# Editing a nanobody against the Shimia spike base protein

The target is a spike base protein of the RCAP_Rcc01079 family, from an unclassified Shimia.

Target sequence, possibly a single domain: MGKDRFLGITSTTGPISYGFAVSPSDGTDLEEVTRSLMVGTTGDVRVTLMDQAEGDSLTLPALQPGALYPFRVKRIWASGSSAGGIIGLV

Starting nanobody, numbered sequentially: EVQLVESGGGLVQAGESLRLSCAASGSLSSVDAAGWYRQPPGKQREGVAAILPFDIITYAESVKGRFAISKANAKNTVYLQMNSLRPEDTAVYYCKVTLRNDSYWGQGTQVTVSS

Predicted complex (target, then binder):
């Protein structure tokens, strides 16, 4: 295991240190609230942001690969999402 | 409940500019996000520009530096300024608006760029 010079330093604005593949779901929140998202293919991503009411959502239109989108997301919905390869980043 | 009408399309020569408009029947001040998509002849519809929450703007790589998306809430209108047009930009252009739990599409406007 490589040495981590930043062990014990945590910030909501700090570097991304963890990522996971998203399985979009209409019924289940992500196990971890993201600090940002990426997509593998161009498309829409329907999300519930951390501070939205339960059941509310919004569609992020036309997200592009290669960009990091700084949204704190608690659910990524299967309905209304067309982007592939969605990655949640923490 | 929100009706969207695109306008501003037409036939232009390569290198010219067009500005597309997407007028909404409801207030855009409550709109969470807006985007422009295009469908070239014989191809799938693709997203080309979007205004996301917190005024984050994104563009497809093929249009960066040439296209600019904007929104005028007082006029209930989303715009796409298209500069340095190329024949490859020929497509039907659609706007999409997200309002809380709903998304709305316009009917589309044809843009044709001749060489």
């Amino acid at each position: 295991m490589g040495k981590d010079r930043f062990l014990g330093i945590t910030s909501t604005t700090g570097p991304i240190s963890y990522g996971f593949a998203v399985s979009p779901s209409d019924g289940t929140d992500l196990e971890e609230v993201t600090r940002s998202l990426m997509v593998g293919t161009t498309g829409d991503v329907r999300v519930t942001l951390m501070d939205q009411a339960e059941g509310d959502s919004l569609t992020l239109p036309a997200l592009q690969p290669g960009a990091l989108y700084p949204f704190r997301v608690k659910r990524i919905w299967a309905s209304g999402s067309s982007a592939g390869g969605i990655i949640g980043l923490v | 409940e929100v009706q969207l009408v695109e306008s501003g399309g037409g036939l232009v020569q390569a290198g010219e500019s067009l500005r597309l408009s997407c007028a909404a029947s409801g207030s855009l001040s409550s709109v969470d996000a807006a985007g422009w998509y295009r469908q070239p002849p014989g191809k799938q519809r693709e997203g080309v520009a979007a205004i996301l929450p917190f005024d984050i703007i994104t563009y497809a790589e093929s249009v960066k530096g040439r296209f600019a998306i904007s929104k005028a809430n007082a006029k209930n209108t989303v715009y796409l300024q298209m500069n340095s047009l190329r024949p490859e930009d020929t497509a039907v252009y659609y706007c999409k608006v997200t309002l809380r739990n709903d998304s709305y599409w316009g009917q589309g406007t044809q843009v044709t760029v001749s060489s």

All structures and outcomes here are computed predictions, and none comes from an experiment.

## Design 1: G35->A and L52->S

With the starting nanobody as the baseline, what do alanine in CDR1 and serine in CDR2 do?

Result: Predicted affinity is much lower, and no reliable pose emerges. In the baseline, binder L52 nestles against target L60, P61, L63, Y69 and F71, while binder G35 only grazes target P61. Small, polar serine probably cannot fill that hydrophobic patch, though the alanine may also contribute.

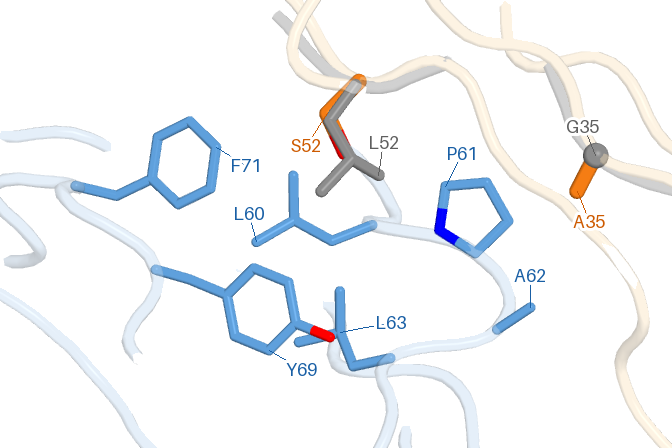
L52->S and G35->A on the baseline pose near target P61, Y69 and F71, with old side chains gray, new ones orange and target residues blue. The close-ups each come from a single predicted structure, whose polar contacts are dashed; a bond that most other predictions lack is treated as absent in the text.

## Design 2: R100->N and N101->T

What follows from changing two neighbouring polar residues in CDR3?

Result: The pair is predicted to be very damaging. Binder R100 forms a salt bridge with target D56, and binder N101 hydrogen-bonds to that aspartate and the target S57 backbone. The edited nanobody has no dependable placement, so its contacts cannot show which edit matters.

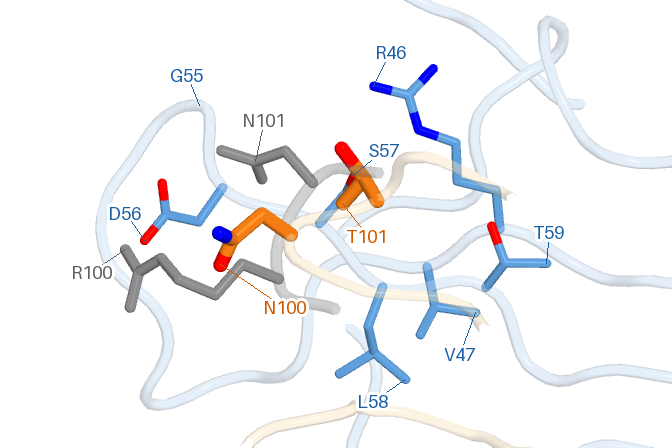
R100->N and N101->T on the baseline pose, beside target D56 and S57.

## Design 3: A34->S and L52->K

How does the nanobody fare with serine in CDR1 and lysine in CDR2?

Result: It comes out far behind in the prediction, without a settled pose. Binder A34 has little contact with target P61 to lose. The likelier problem is lysine bringing a charge into the hydrophobic patch that leucine occupies.

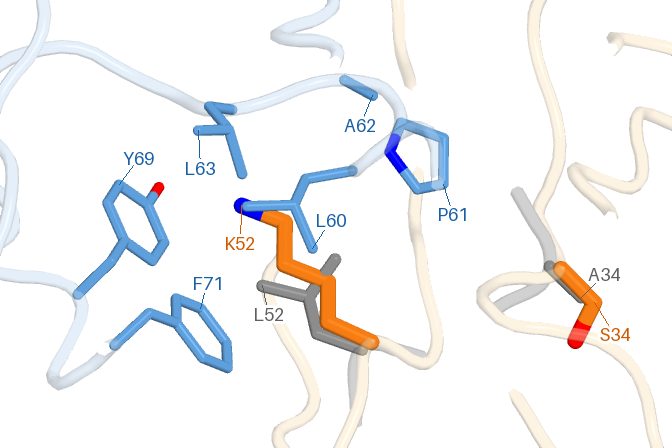
L52->K and A34->S on the baseline pose, near target L60, P61 and F71.

## Design 4: I56->L and N101->L

What is the effect of a leucine in both CDR2 and CDR3?

Result: These edits are predicted to be very harmful, leaving the pose uncertain. Binder I56 rests on target P70 and F71, where leucine would keep the chemistry but alter the branching. At binder 101, leucine cannot make asparagine's side-chain hydrogen bonds. Either could matter.

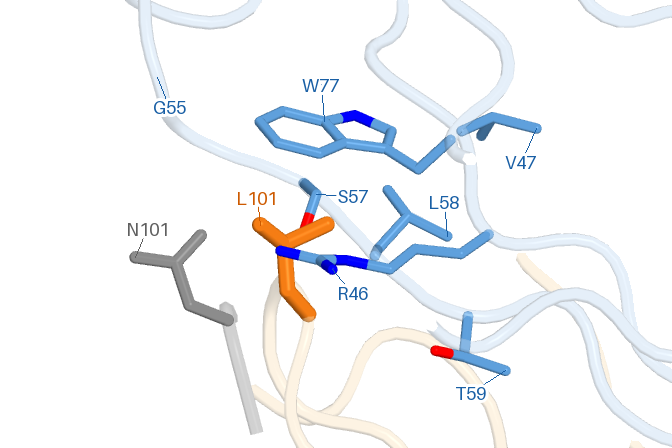
N101->L on the baseline pose, near target S57, L58 and T59.

## Design 5: L52->E and N101->L

What if that CDR3 leucine is paired with glutamate in CDR2?

Result: Predicted affinity is far lower, with no trustworthy pose. Both edits plausibly mismatch their surroundings: a carboxylate faces the target's hydrophobic patch, and a hydrocarbon replaces the binder's hydrogen-bond partner for target D56.

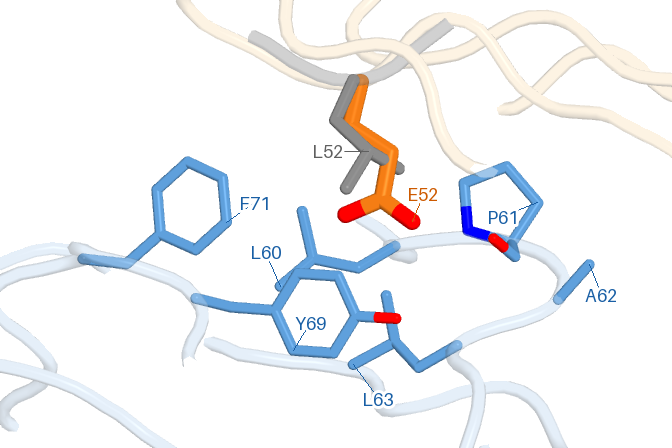
L52->E on the baseline pose, among target L60, L63, Y69 and F71.

## Design 6: F54->L and N101->T

How do leucine at CDR2 position 54 and threonine in CDR3 compare with the baseline?

Result: The design comes out behind in the prediction. Binder F54 lies against target F71, whereas L54 only brushes P70 and F71. Binder T101 touches target D56 and bonds to S57 backbone to backbone, but loses the hydrogen bond to D56. The backbone bond from binder G47 to target Q64 also disappears. These losses may together explain the decline.

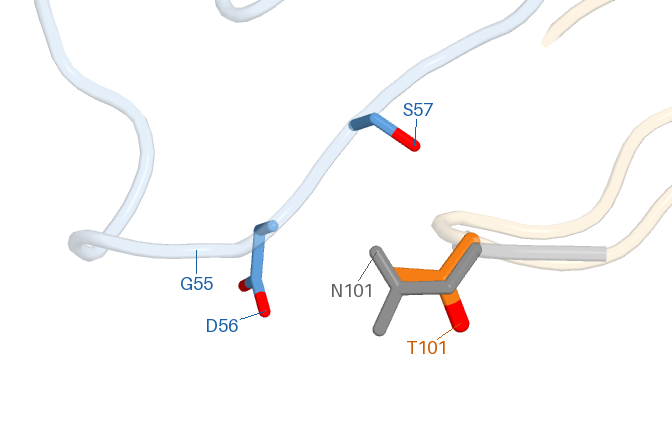
N101->T beside target G55, D56 and S57.

## Design 7: A50->I and L52->V

What happens when one hydrophobic CDR2 residue grows and another shrinks?

Result: The exchange is predicted to be severely damaging, and no convincing complex forms. Binder A50 sits against target P61, where isoleucine may be too bulky, and valine may not reach across the patch that L52 covers. Hydrophobicity alone seems insufficient.

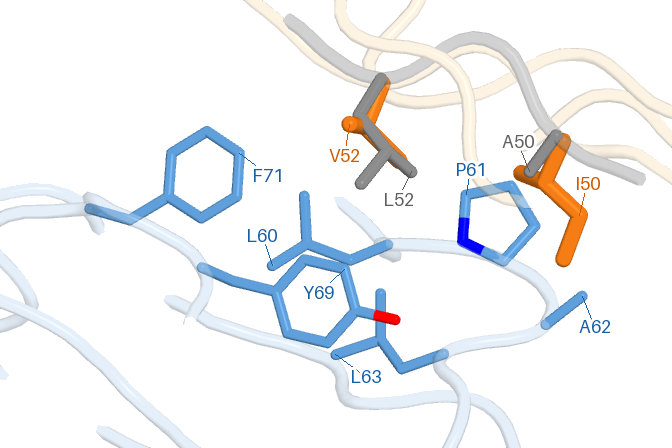
L52->V and A50->I on the baseline pose, near target P61, L63 and Y69.

## Design 8: A34->F and P53->L

What do larger side chains in CDR1 and CDR2 bring?

Result: Much lower predicted affinity, and no reliable pose. Binder P53 contacts target L58, L60 and F71, and its ring may hold the loop in shape. Phenylalanine at binder 34, a position that scarcely meets target P61, could instead disturb the nanobody's own packing.

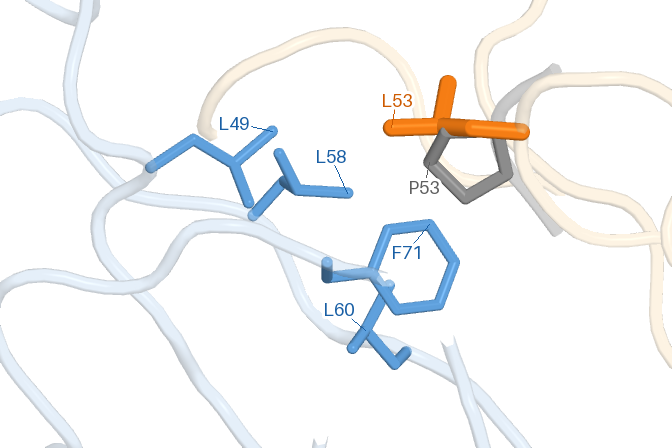
P53->L beside target L49, L58, L60 and F71.

## Design 9: L52->K and T98->V

How does the CDR2 lysine fare alongside valine in CDR3?

Result: This design falls far behind in the prediction, its placement unresolved. Binder T98 touches target L58 and T59 and hydrogen-bonds to the T59 backbone, which valine's side chain cannot do. However, design 3 shares both the lysine and the outcome, making lysine the stronger suspect.

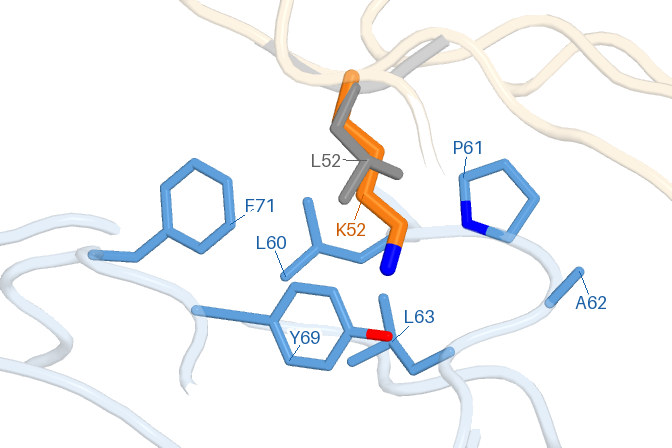
L52->K on the baseline pose, among target L60, L63, Y69 and F71.

## Design 10: G35->S and I56->D

What comes of serine in CDR1 with aspartate in CDR2?

Result: The combination is predicted to be very harmful and yields no clear pose. Aspartate is probably a poor substitute for binder I56 against the nonpolar rings of target P70 and F71. Serine may also crowd binder position 35, near target P61.

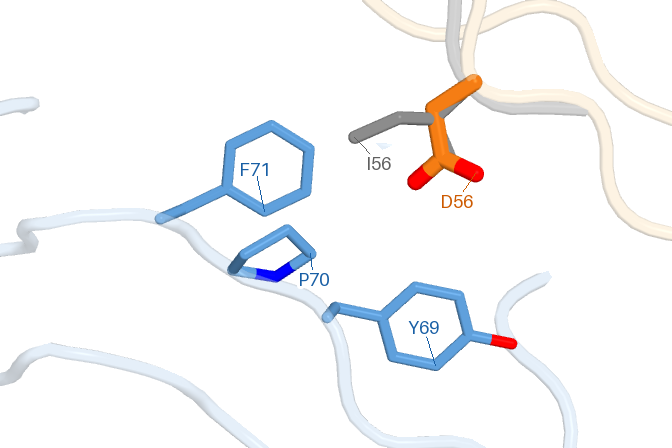
I56->D on the baseline pose, near target Y69, P70 and F71.

## Design 11: F54->Y and K96->S

What does a tyrosine in CDR2 do together with a serine in CDR3?

Result: Predicted affinity is sharply lower, with the pose in doubt. Tyrosine retains the ring that binder F54 lays on target F71, but serine cannot replace the salt bridge from binder K96 to target D44. Losing that charge is a plausible, unisolated cause.

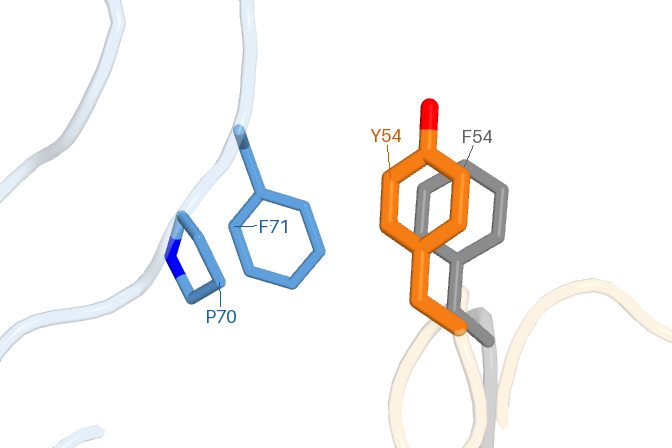
F54->Y beside target P70 and F71.

## Design 12: L52->H and S103->V

How do histidine in CDR2 and valine late in CDR3 perform?

Result: They come out far behind in the prediction, with no dependable complex. Binder S103 only skims target T59, so suspicion falls on histidine, whose flat, polar ring may fit the target's hydrophobic patch poorly.

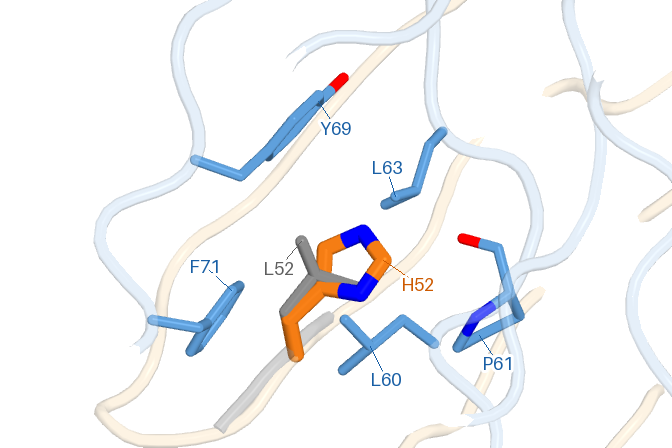
L52->H on the baseline pose, near target L60, P61, Y69 and F71.

## Design 13: Y59->H and K96->Y

What changes with histidine at the end of CDR2 and tyrosine in CDR3?

Result: The edits are predicted to be highly damaging, and no pose is convincing. Binder Y59 hardly reaches target Q64. Tyrosine at binder 96, like serine earlier, removes the positive partner of target D44, which may explain both outcomes.

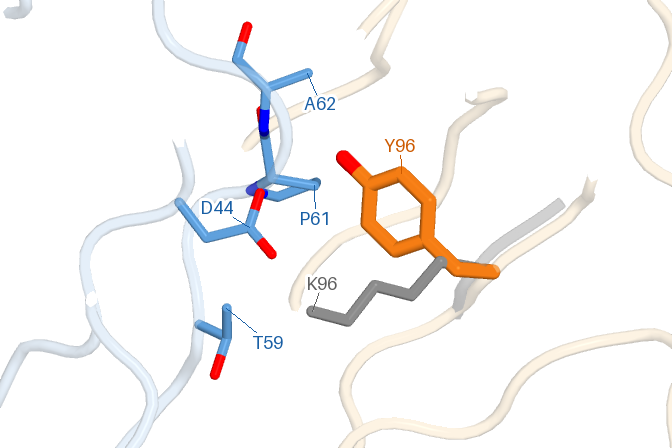
K96->Y on the baseline pose, near target D44, T59 and P61.

## Design 14: I51->R and F54->L

What if the leucine at 54 is combined with arginine elsewhere in CDR2?

Result: This pair is predicted to be advantageous, and both edits enter the new baseline. Binder position 51 has no lasting target contact before or after. Binder L54 meets target F71 as phenylalanine does, so an aromatic ring seems unnecessary there. Binder R100 loses its salt bridge to target D56. The contacts do not explain the gain, and neither edit can claim it alone.

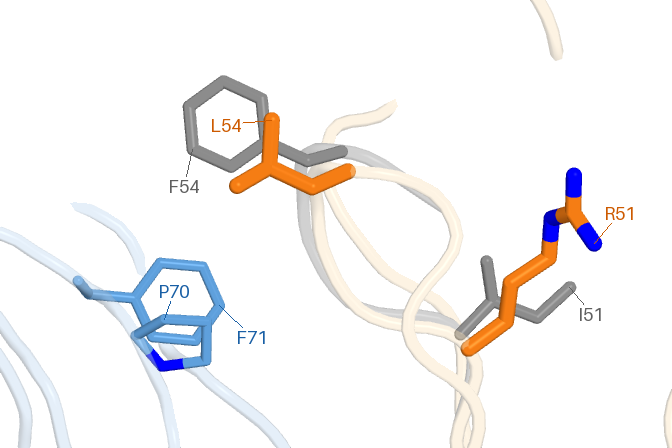
F54->L and I51->R, with target P70 and F71.

## Design 15: G35->R and T58->S

On this baseline, what do arginine in CDR1 and serine in CDR2 do?

Result: Predicted affinity is much lower, and the nanobody has no assured placement. Arginine may not fit where binder G35 just approaches target P61. Binder T58 both hydrogen-bonds to and leans on target Y69; serine keeps the hydroxyl but lacks the methyl that may help it pack.

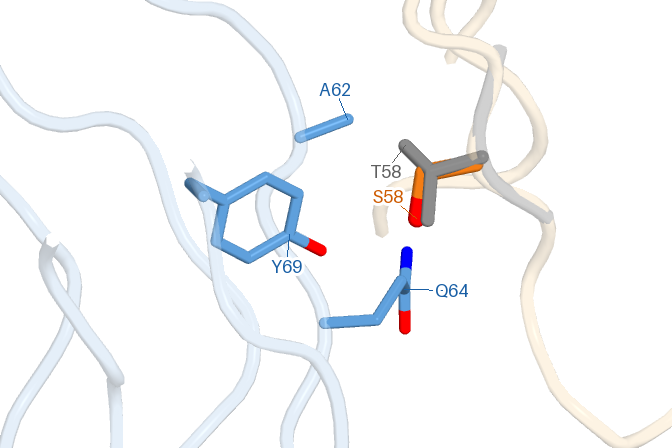
T58->S on the baseline pose, near target A62, Q64 and Y69.

## Design 16: T98->V and R100->G

How do valine and glycine in CDR3 compare with the baseline?

Result: The design comes out ahead in the prediction, and both edits are kept. Binder V98 gives up threonine's hydrogen bond to the target T59 backbone and its contact with L58, and sits against T59 and P61. Binder R100 only grazes target S57 in the baseline, and G100 lightly touches S57 and L58. Better nonpolar packing or a more flexible loop could be responsible. Valine's presence here also supports suspecting the lysine in design 9.

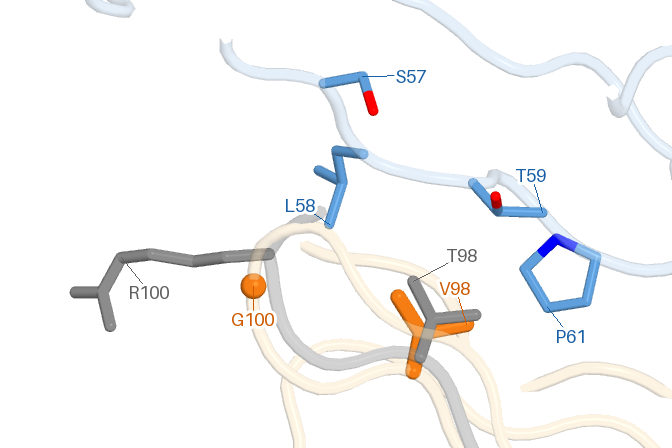
T98->V and R100->G beside target S57, L58, T59 and P61.

## The complete design

Design 16 is the best overall, carrying I51->R, F54->L, T98->V and R100->G. Its predicted affinity is far higher than the starting nanobody's, and its modelled interface is moderately confident.

Final sequence: EVQLVESGGGLVQAGESLRLSCAASGSLSSVDAAGWYRQPPGKQREGVAARLPLDIITYAESVKGRFAISKANAKNTVYLQMNSLRPEDTAVYYCKVVLGNDSYWGQGTQVTVSS

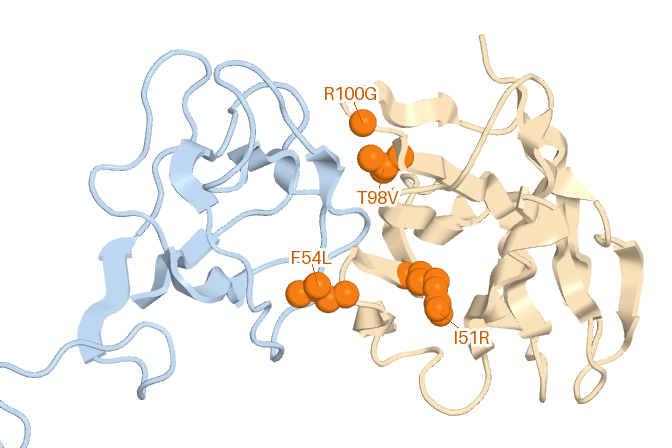
The whole final complex, with the target pale blue, the binder pale orange and side chains that differ from the start as orange spheres.

## What this target wants from a binder

The predictions favor a closely fitted hydrophobic CDR2. Binder L52 covers target L60, P61, L63, Y69 and F71, supported by small A33 and A50 against target P61, and by P53, L54 and I56 around target F71. In CDR3, nonpolar V98 suits target T59 and P61.

They also favor keeping the surrounding polar contacts: binder K96's positive charge and framework Y37's hydroxyl at target D44, binder T58's hydroxyl at target Y69, binder N101's amide at target D56 and S57, and the binder G47 backbone at target Q64. Arginine at binder 100 appears dispensable.

Because every edit comes paired, the cautions are inferences. Avoid polar, charged or shorter replacements for binder L52, a charge at 56, and loss of K96 or N101. Be wary of replacing P53 or adding bulk at 34, 35 or 50.